Q: The target is an N-acetyltransferase from Kribbella, possibly just one domain of it, and the binder is a nanobody, numbered sequentially along its chain.

Target: MRLATLDDAAALADAYTRSWDHLQRWEPARPSNWFTAEGQRSRLAAALEGLASGRSVPWLLASGDRIVGAVTLSDIVPGPFRNAHLGYWLAADAVGRGLMTMAVEAAAEIADTELKLHRLQASVFVHNAASHAVLERTGFTQIGFAPNYLYIGGRWQDSNLFQRILNDRAPGT

Starting nanobody: DVQLQASGGGSVQAGGSLRLSCVASQNISDFYFMGWYRQVPGSQRERVALIIDDSTLYAGSVEGRFTISRDNAKNSIYLQMNNLKPEDSAVYYCRAKGKGDYWGQGTQVTVSS

Predicted starting complex, target first:
Amino acid sequence: MRLATLDDAAALADAYTRSWDHLQRWEPARPSNWFTAEGQRSRLAAALEGLASGRSVPWLLASGDRIVGAVTLSDIVPGPFRNAHLGYWLAADAVGRGLMTMAVEAAAEIADTELKLHRLQASVFVHNAASHAVLERTGFTQIGFAPNYLYIGGRWQDSNLFQRILNDRAPGT
Amino acid sequence: DVQLQASGGGSVQAGGSLRLSCVASQNISDFYFMGWYRQVPGSQRERVALIIDDSTLYAGSVEGRFTISRDNAKNSIYLQMNNLKPEDSAVYYCRAKGKGDYWGQGTQVTVSS
Repeated sequence: MRLATLDDAAALADAYTRSWDHLQRWEPARPSNWFTAEGQRSRLAAALEGLASGRSVPWLLASGDRIVGAVTLSDIVPGPFRNAHLGYWLAADAVGRGLMTMAVEAAAEIADTELKLHRLQASVFVHNAASHAVLERTGFTQIGFAPNYLYIGGRWQDSNLFQRILNDRAPGT
Repeated sequence: DVQLQASGGGSVQAGGSLRLSCVASQNISDFYFMGWYRQVPGSQRERVALIIDDSTLYAGSVEGRFTISRDNAKNSIYLQMNNLKPEDSAVYYCRAKGKGDYWGQGTQVTVSS
């Protein structure tokens, strides 16, 4: 697991193209430039600006020359909340290897020790059993149910809401 | 309950090697993951390496120098540490995460310049 760079644009576009039949049932509709190197370079530039300002962290999972997944912290807020949203995806050929479980655990530890966050939250489409298992294995707890949470596959889909409390430190420690 | 016994620490000069061992009191295939962590006094414990089945994940500072492995028959994981640096000096803890979260007692590694 490593930080994304602008040079990853072509590999990331290829990874989405190879994986879209697998991913589309779990993800919102994407514009056509999502699958081009130019489109991904533009998105990576925005993600890297978010990294520089402390609003997001875009990690990639690589196997050799191929990108096989991503882990992202987004909407990072400081102060008494000290929270981030966790998102992730994995290519179909990397599923079932425990890779995302280790990557999410590593991301949570970086969030705790390097970013000094208190809490991570995630939402999972109720029928996505693989994603539920990742969160359960990495110490997330379900805190709620969100009906009609996201528009996926032509309808508003229900999601389960999860959190992980990373530490009990007071803010500023 | 689950017990983890870490061993193999010691003192070496920079550039040297050590191999850490961690023996679990139950089948290690029952855990979600296992790993090695390290802690310097006054700092938070940091992740060094994780393992699930044949998949591994390393901290950037140790990648290419350290290798985590497992032996299910011996209920053990290992950390081969090569090209050791003074900044690798710490207490090394093994961890097993399943329904519970289990930690070994630690083993001291000291690297002299």

How does this design sit?

A: All the structures and effects here are computed predictions, with no experiment behind them. The nanobody lies against a target helix and the loop leading into it. In CDR2, binder L50, I52 and L57 gather around target M102, while binder S55 hydrogen-bonds to the backbone of target R97. In CDR1, binder F33 rests on target E105, and binder Y32 on target R137.

CDR3 contributes R95, which forms salt bridges with target E105 and E109. From the framework, R47 also pairs with target E109, Y37 hydrogen-bonds to it, and Q44 meets target T113. This design is the reference until a mutant outranks it.

Q: Take L50->N with T56->M, both in CDR2. Binder L50 lies against target M102 and E105, while T56 only grazes M102. What happens?

A: The pair is expected to hurt, and the mutant cannot be placed reliably on the target. A polar amide is probably a poor substitute for leucine beside a methionine, though either mutation could be responsible.

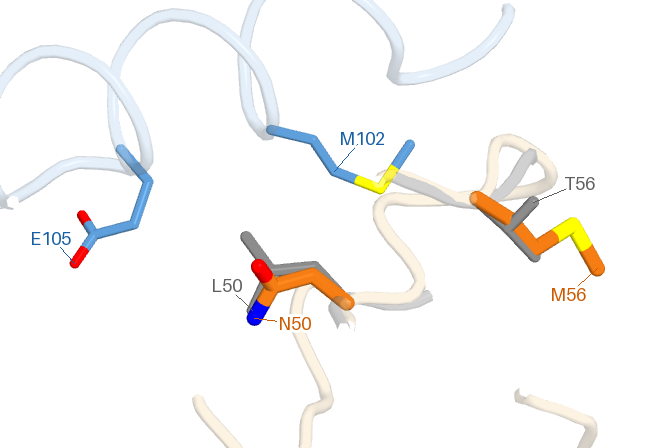
L50->N and T56->M are laid onto the reference pose near target M102 and E105, with old side chains gray, new ones orange and target residues blue. Only one of the repeated predictions is pictured each time, with dashes for its possible hydrogen bonds; only those that persist from model to model count as bonds in the text.

Q: What about L57->N, in CDR2, where the leucine also leans on target M102?

A: It ranks about level, so the reference stays. Binder N57 still touches target M102, suggesting that a polar side chain of similar size can serve here. Elsewhere, binder Y37 and R95 lose their contacts with target E109, and it is unclear why that carries no apparent cost.

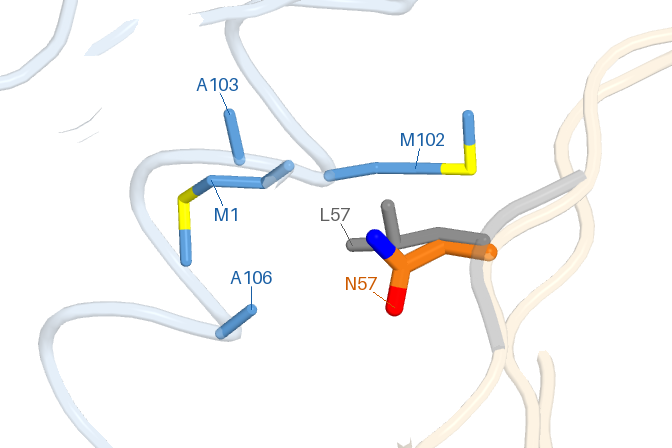
L57->N is shown with target M1, M102, A103 and A106.

Q: Binder K97, in CDR3, just brushes target R137. How does K97->E fare?

A: Predicted affinity is lower, and the binding geometry becomes uncertain. Glutamate might seem a natural partner for arginine, but the target's nearby helix carries E105 and E109. Added negative charge may be unwelcome there, although the faint original contact explains little.

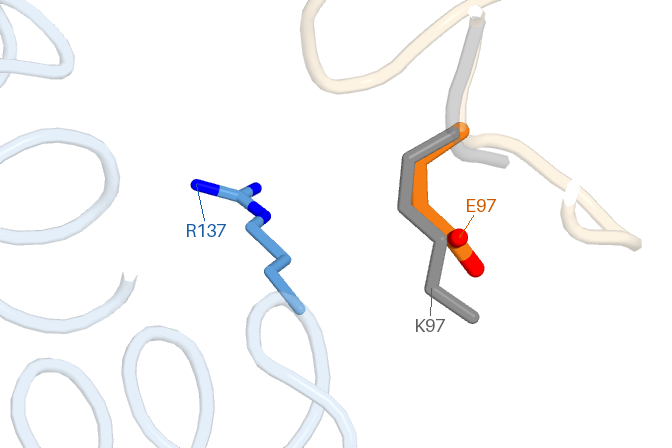
K97->E is overlaid on the reference pose beside target R137.

Q: In CDR2, binder S55 hydrogen-bonds to the backbone of target R97. What does S55->R do?

A: It is predicted to destabilize the complex, and no dependable arrangement emerges. Arginine gives up the short hydroxyl that reaches the backbone, and it probably brings too much bulk and positive charge close to the target's own arginine.

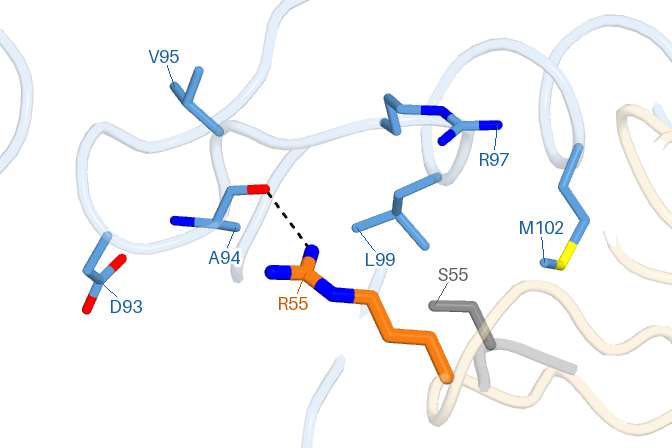
S55->R appears with target D93, A94, V95, R97, L99 and M102.

Q: Suppose F33->Q in CDR1 comes with R95->Y in CDR3. Binder F33 rests on target E105, and R95 pairs with E105 and E109.

A: That is a predicted loss, with the docking left in doubt. Tyrosine cannot form the arginine's salt bridges, and glutamine lacks the flat face of phenylalanine. Either could matter, and this mutant cannot separate them.

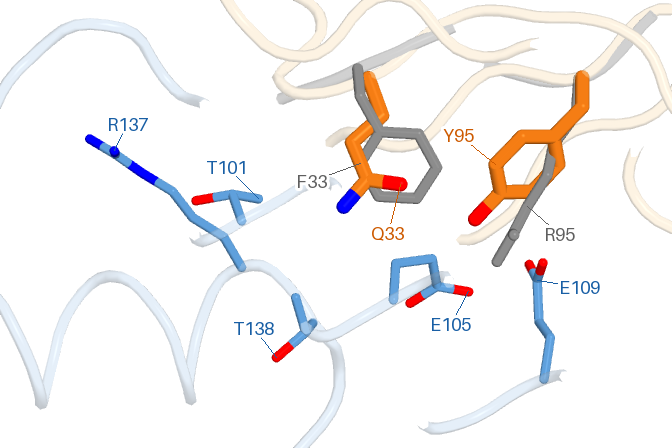
F33->Q and R95->Y are superimposed on the reference pose with target T101, E105, E109, R137 and T138.

Q: And I52->W with T56->W, in CDR2? Binder I52 touches target G98, T101 and M102, while T56 skims M102.

A: The mutant ranks lower and has no trustworthy placement. Position 52 faces the spot where the target's loop enters the helix, so a large indole ring may crowd it. The tryptophan at 56 could also be to blame.

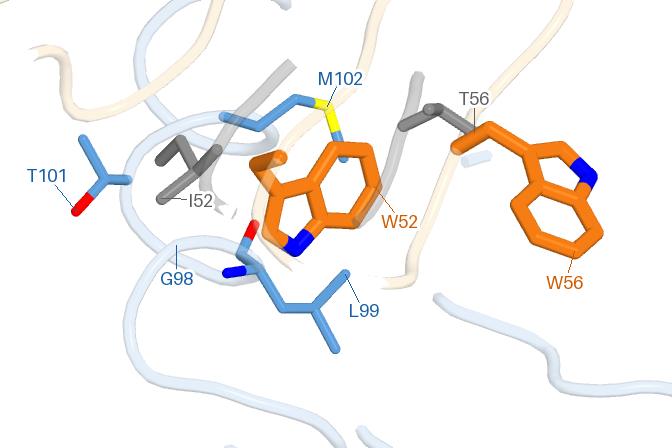
I52->W and T56->W are drawn with target G98, L99, T101 and M102.

Q: What if L50->V is made alone, at the leucine that meets target M102 and E105?

A: This is expected to hurt, and how the mutant sits is unresolved. Valine is still hydrophobic, but it is shorter and branches next to the backbone. Together with the earlier asparagine mutant, this suggests that position 50 needs leucine's reach and shape as well as its nonpolar character.

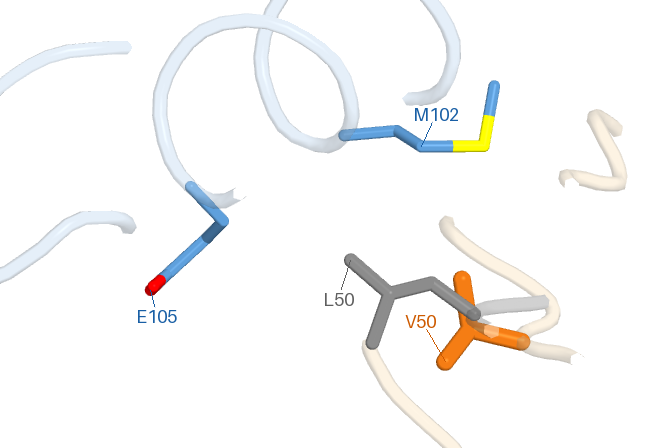
L50->V is shown beside target M102 and E105.

Q: How about S55->T, at the serine bonded to the backbone of target R97?

A: Predicted affinity is essentially unchanged, and the reference is kept. Binder T55 preserves the hydrogen bond and also touches target L99 and M102. Retaining a short hydroxyl probably explains why threonine is tolerated where arginine is not, but the extra contact brings no clear benefit.

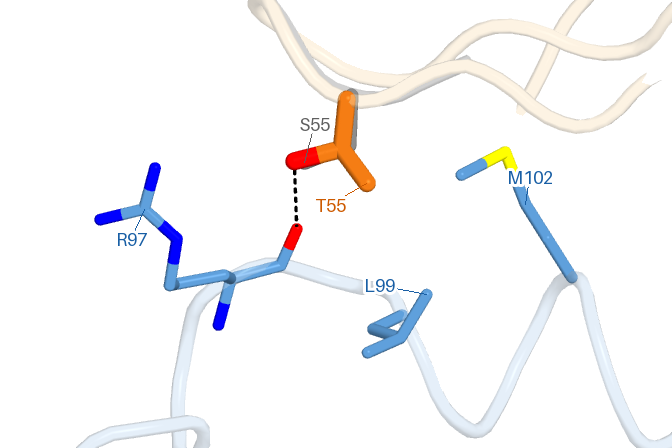
S55->T appears with target R97, L99 and M102.

Q: Consider F33->V with R95->D. Again, these replace the ring on target E105 and the arginine paired with E105 and E109.

A: The combination is predicted to destabilize the complex, and it yields no convincing pose. Aspartate would face the target glutamates with a like charge, so repulsion is plausible. The loss of the ring may contribute too.

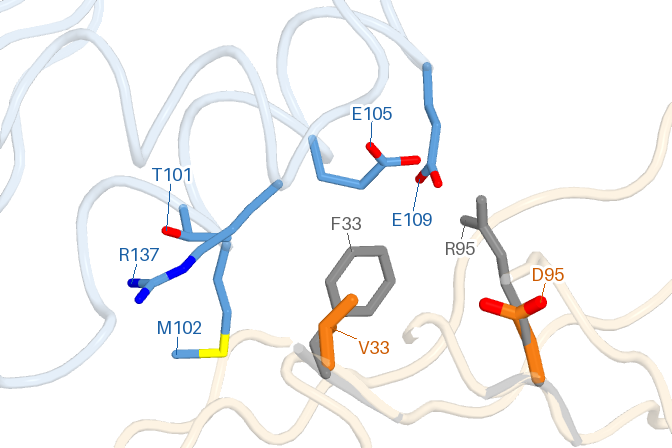
F33->V and R95->D are laid over the reference pose with target T101, M102, E105, E109 and R137.

Q: Then what does F33->V do by itself, changing the contact with target E105 while binder R95 stays?

A: It ranks lower too, again without a reliable placement. Replacing the phenylalanine is therefore enough for a predicted loss, perhaps because valine covers much less of the helix. It also means the paired mutants cannot establish how much binder R95 matters.

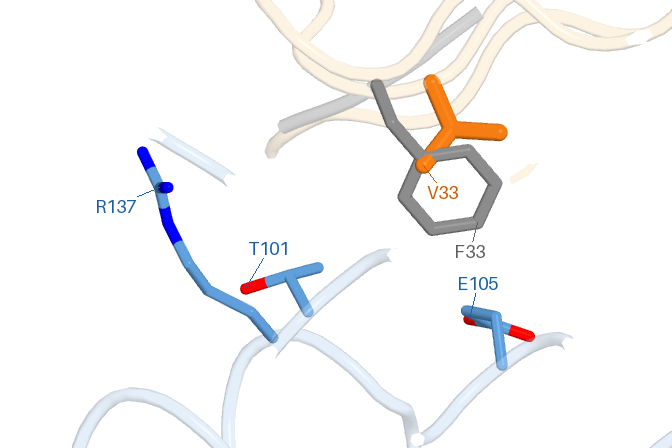
F33->V is drawn with target T101, E105 and R137.

Q: What comes of Y32->V in CDR1 with L57->K in CDR2? Binder Y32 lies along target R137, and L57 against target M102.

A: A predicted loss comes of it, and the mutant's orientation is uncertain. Valine removes an aromatic surface suited to arginine, while lysine puts a charge beside methionine. Both are reasonable suspects, and neither is isolated.

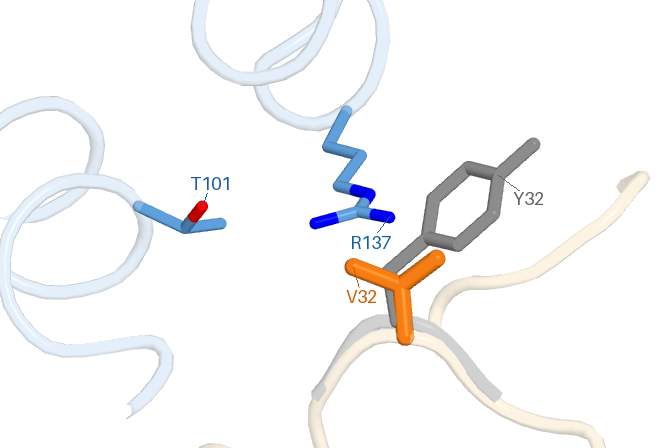
Y32->V is overlaid on the reference pose with target T101 and R137.

Q: How does F33->L compare, in place of the ring that rests on target E105?

A: Predicted affinity falls, and no well-defined complex results. Leucine is larger than valine and similarly hydrophobic, yet neither substitutes for phenylalanine. The position probably favors a broad, flat ring against the helix.

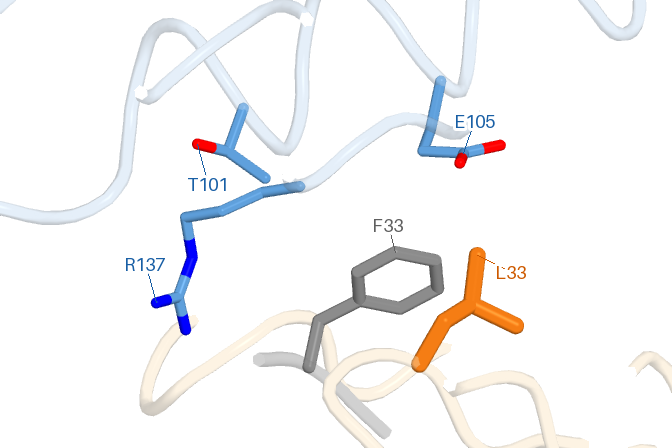
L replaces F at binder position 33 (F33->L), shown with target T101, E105 and R137.

Q: And L57->A, at the leucine touching target M102?

A: That is expected to hurt, with the binding mode left unclear. Asparagine is tolerated here and alanine is not, so enough length to reach target M102 may matter more than hydrophobicity. The lysine mutant adds little evidence, since it carries another mutation.

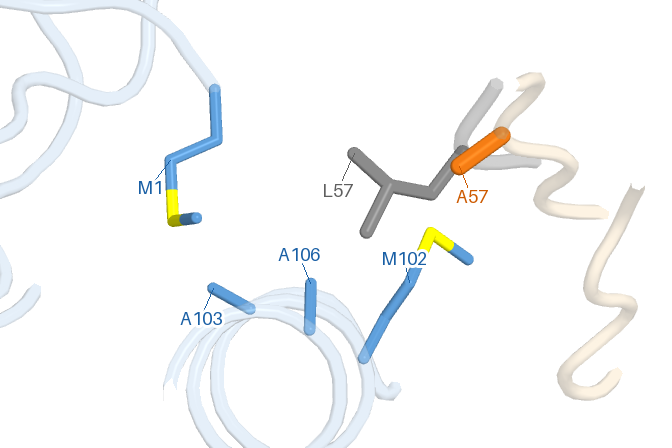
L57->A is shown with target M1, M102, A103 and A106.

Q: What about Y32->G together with K97->R? Binder Y32 lies against target R137, which binder K97 only grazes.

A: The mutant ranks below the reference and cannot be positioned with confidence. Glycine removes the ring and may loosen CDR1, while the new arginine keeps a positive charge near target R137. Both mutants lacking binder Y32 rank lower, which hints at its value, but each has a second mutation.

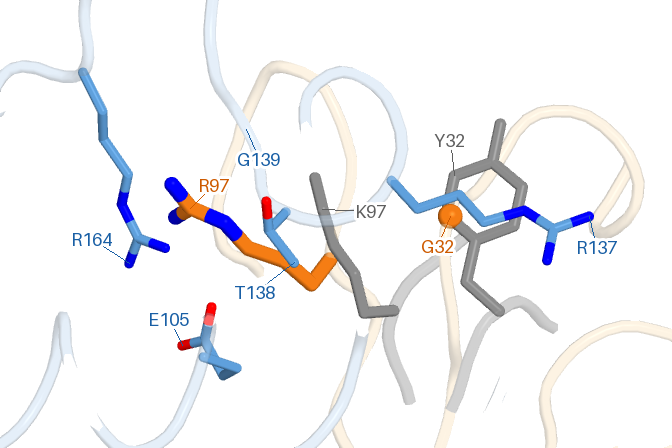
K97->R and Y32->G appear with target E105, R137, T138, G139 and R164.

Q: Take D54->H with S55->G, in CDR2. Binder D54 has no consistent contact with the target, and S55 bonds to the backbone of target R97.

A: This is a predicted gain, and the mutant becomes the reference. Neither new residue holds a steady contact, so the hydrogen bond is gone. Elsewhere, binder F33 now reaches target M102 and binder I52 reaches target L99, while binder R47 no longer lies closely against target E109. The loop may settle differently, but the contacts do not show which mutation is responsible.

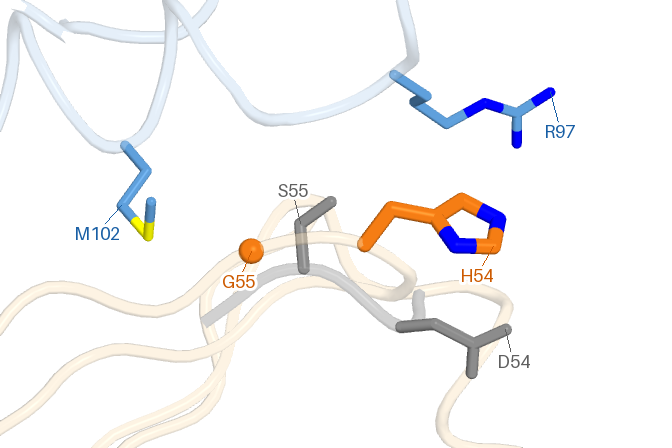
S55->G and D54->H are drawn with target R97 and M102.

Q: In this reference, binder I52 touches target G98, L99 and M102. What does I52->A do?

A: It is expected to help, and it is carried forward alongside H54 and G55. Binder A52 keeps contact with target G98 and M102 but lets go of L99. A small side chain may let CDR2 sit more comfortably against the start of the helix, which would also fit the predicted loss for the mutant with tryptophan here.

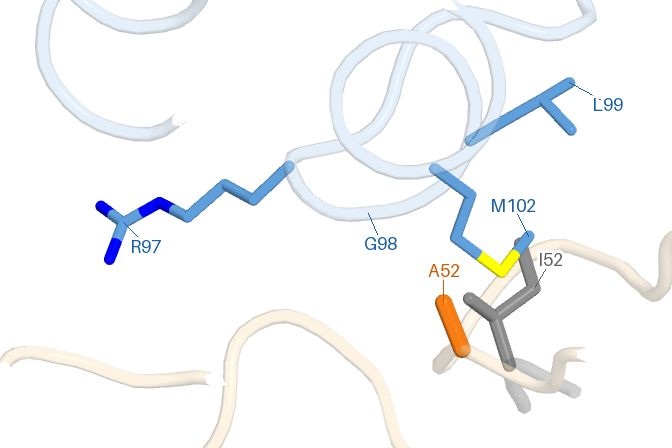
I52->A is shown with target R97, G98, L99 and M102.

Q: Binder G55 now makes only glancing contact with target M102. What happens with G55->S?

A: Predicted affinity is higher, making this the new reference. The serine restores the hydrogen bond to the backbone of target R97 and nestles against R97 and L99. Because serine outranks glycine in this setting, the earlier paired gain may owe more to D54->H, although that mutation never appears as a single step.

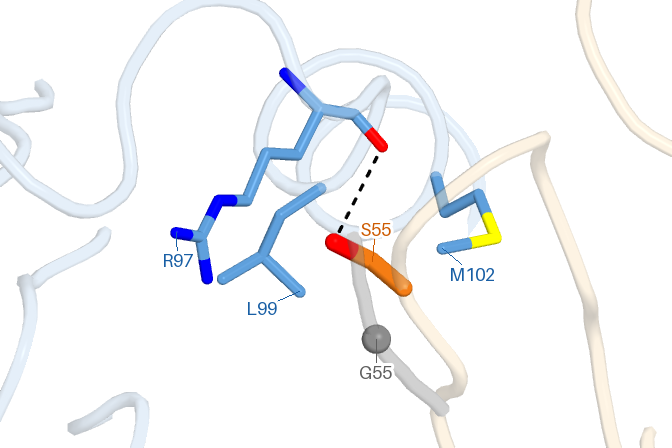
G55->S appears with target R97, L99 and M102.

Q: Which design is best overall?

A: It is that last mutant, which ranks far higher than the start and has a confidently predicted interface.

Final nanobody: DVQLQASGGGSVQAGGSLRLSCVASQNISDFYFMGWYRQVPGSQRERVALIADHSTLYAGSVEGRFTISRDNAKNSIYLQMNNLKPEDSAVYYCRAKGKGDYWGQGTQVTVSS

Only I52->A and D54->H distinguish it from the starting sequence. Binder H54 now rests against target R97, F33 spans target T101, M102 and E105, and L57 touches target M1 as well as M102.

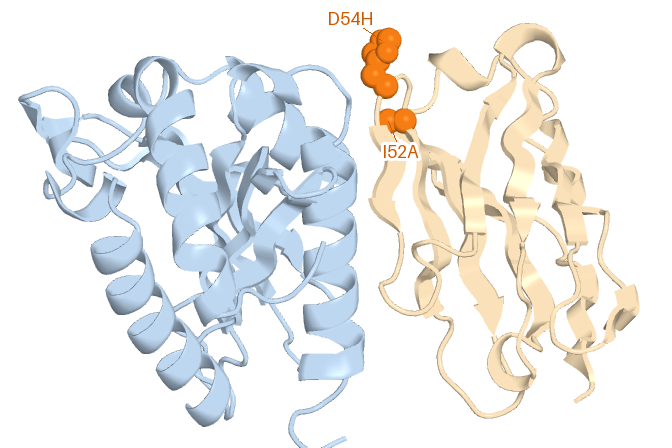
The whole final complex is shown with the target pale blue, the binder pale orange and the side chains that differ from the start as orange spheres.

Q: So what does this target want from a binder?

A: The predictions favor a close fit around target M102 and the loop before it. On the binder, that means phenylalanine at 33, leucine at 50, a small alanine at 52 and a leucine-sized side chain at 57. Position 55 suits a short hydroxyl, serine or threonine, that can reach the backbone of target R97. Histidine at 54 appears favorable, with less direct evidence.

The best design also keeps binder R95 against target E105 and E109, binder R47 and Y37 against E109, and binder Y32 against target R137, though no single mutation tests these residues.

The predictions disfavor trading the ring at binder 33 for an aliphatic side chain, shortening 50 or 57, and placing arginine at 55 or glutamate at 97. On the weaker evidence of paired mutations, they also argue against tryptophans at 52 and 56, and against an acid at 95 facing the target's glutamates.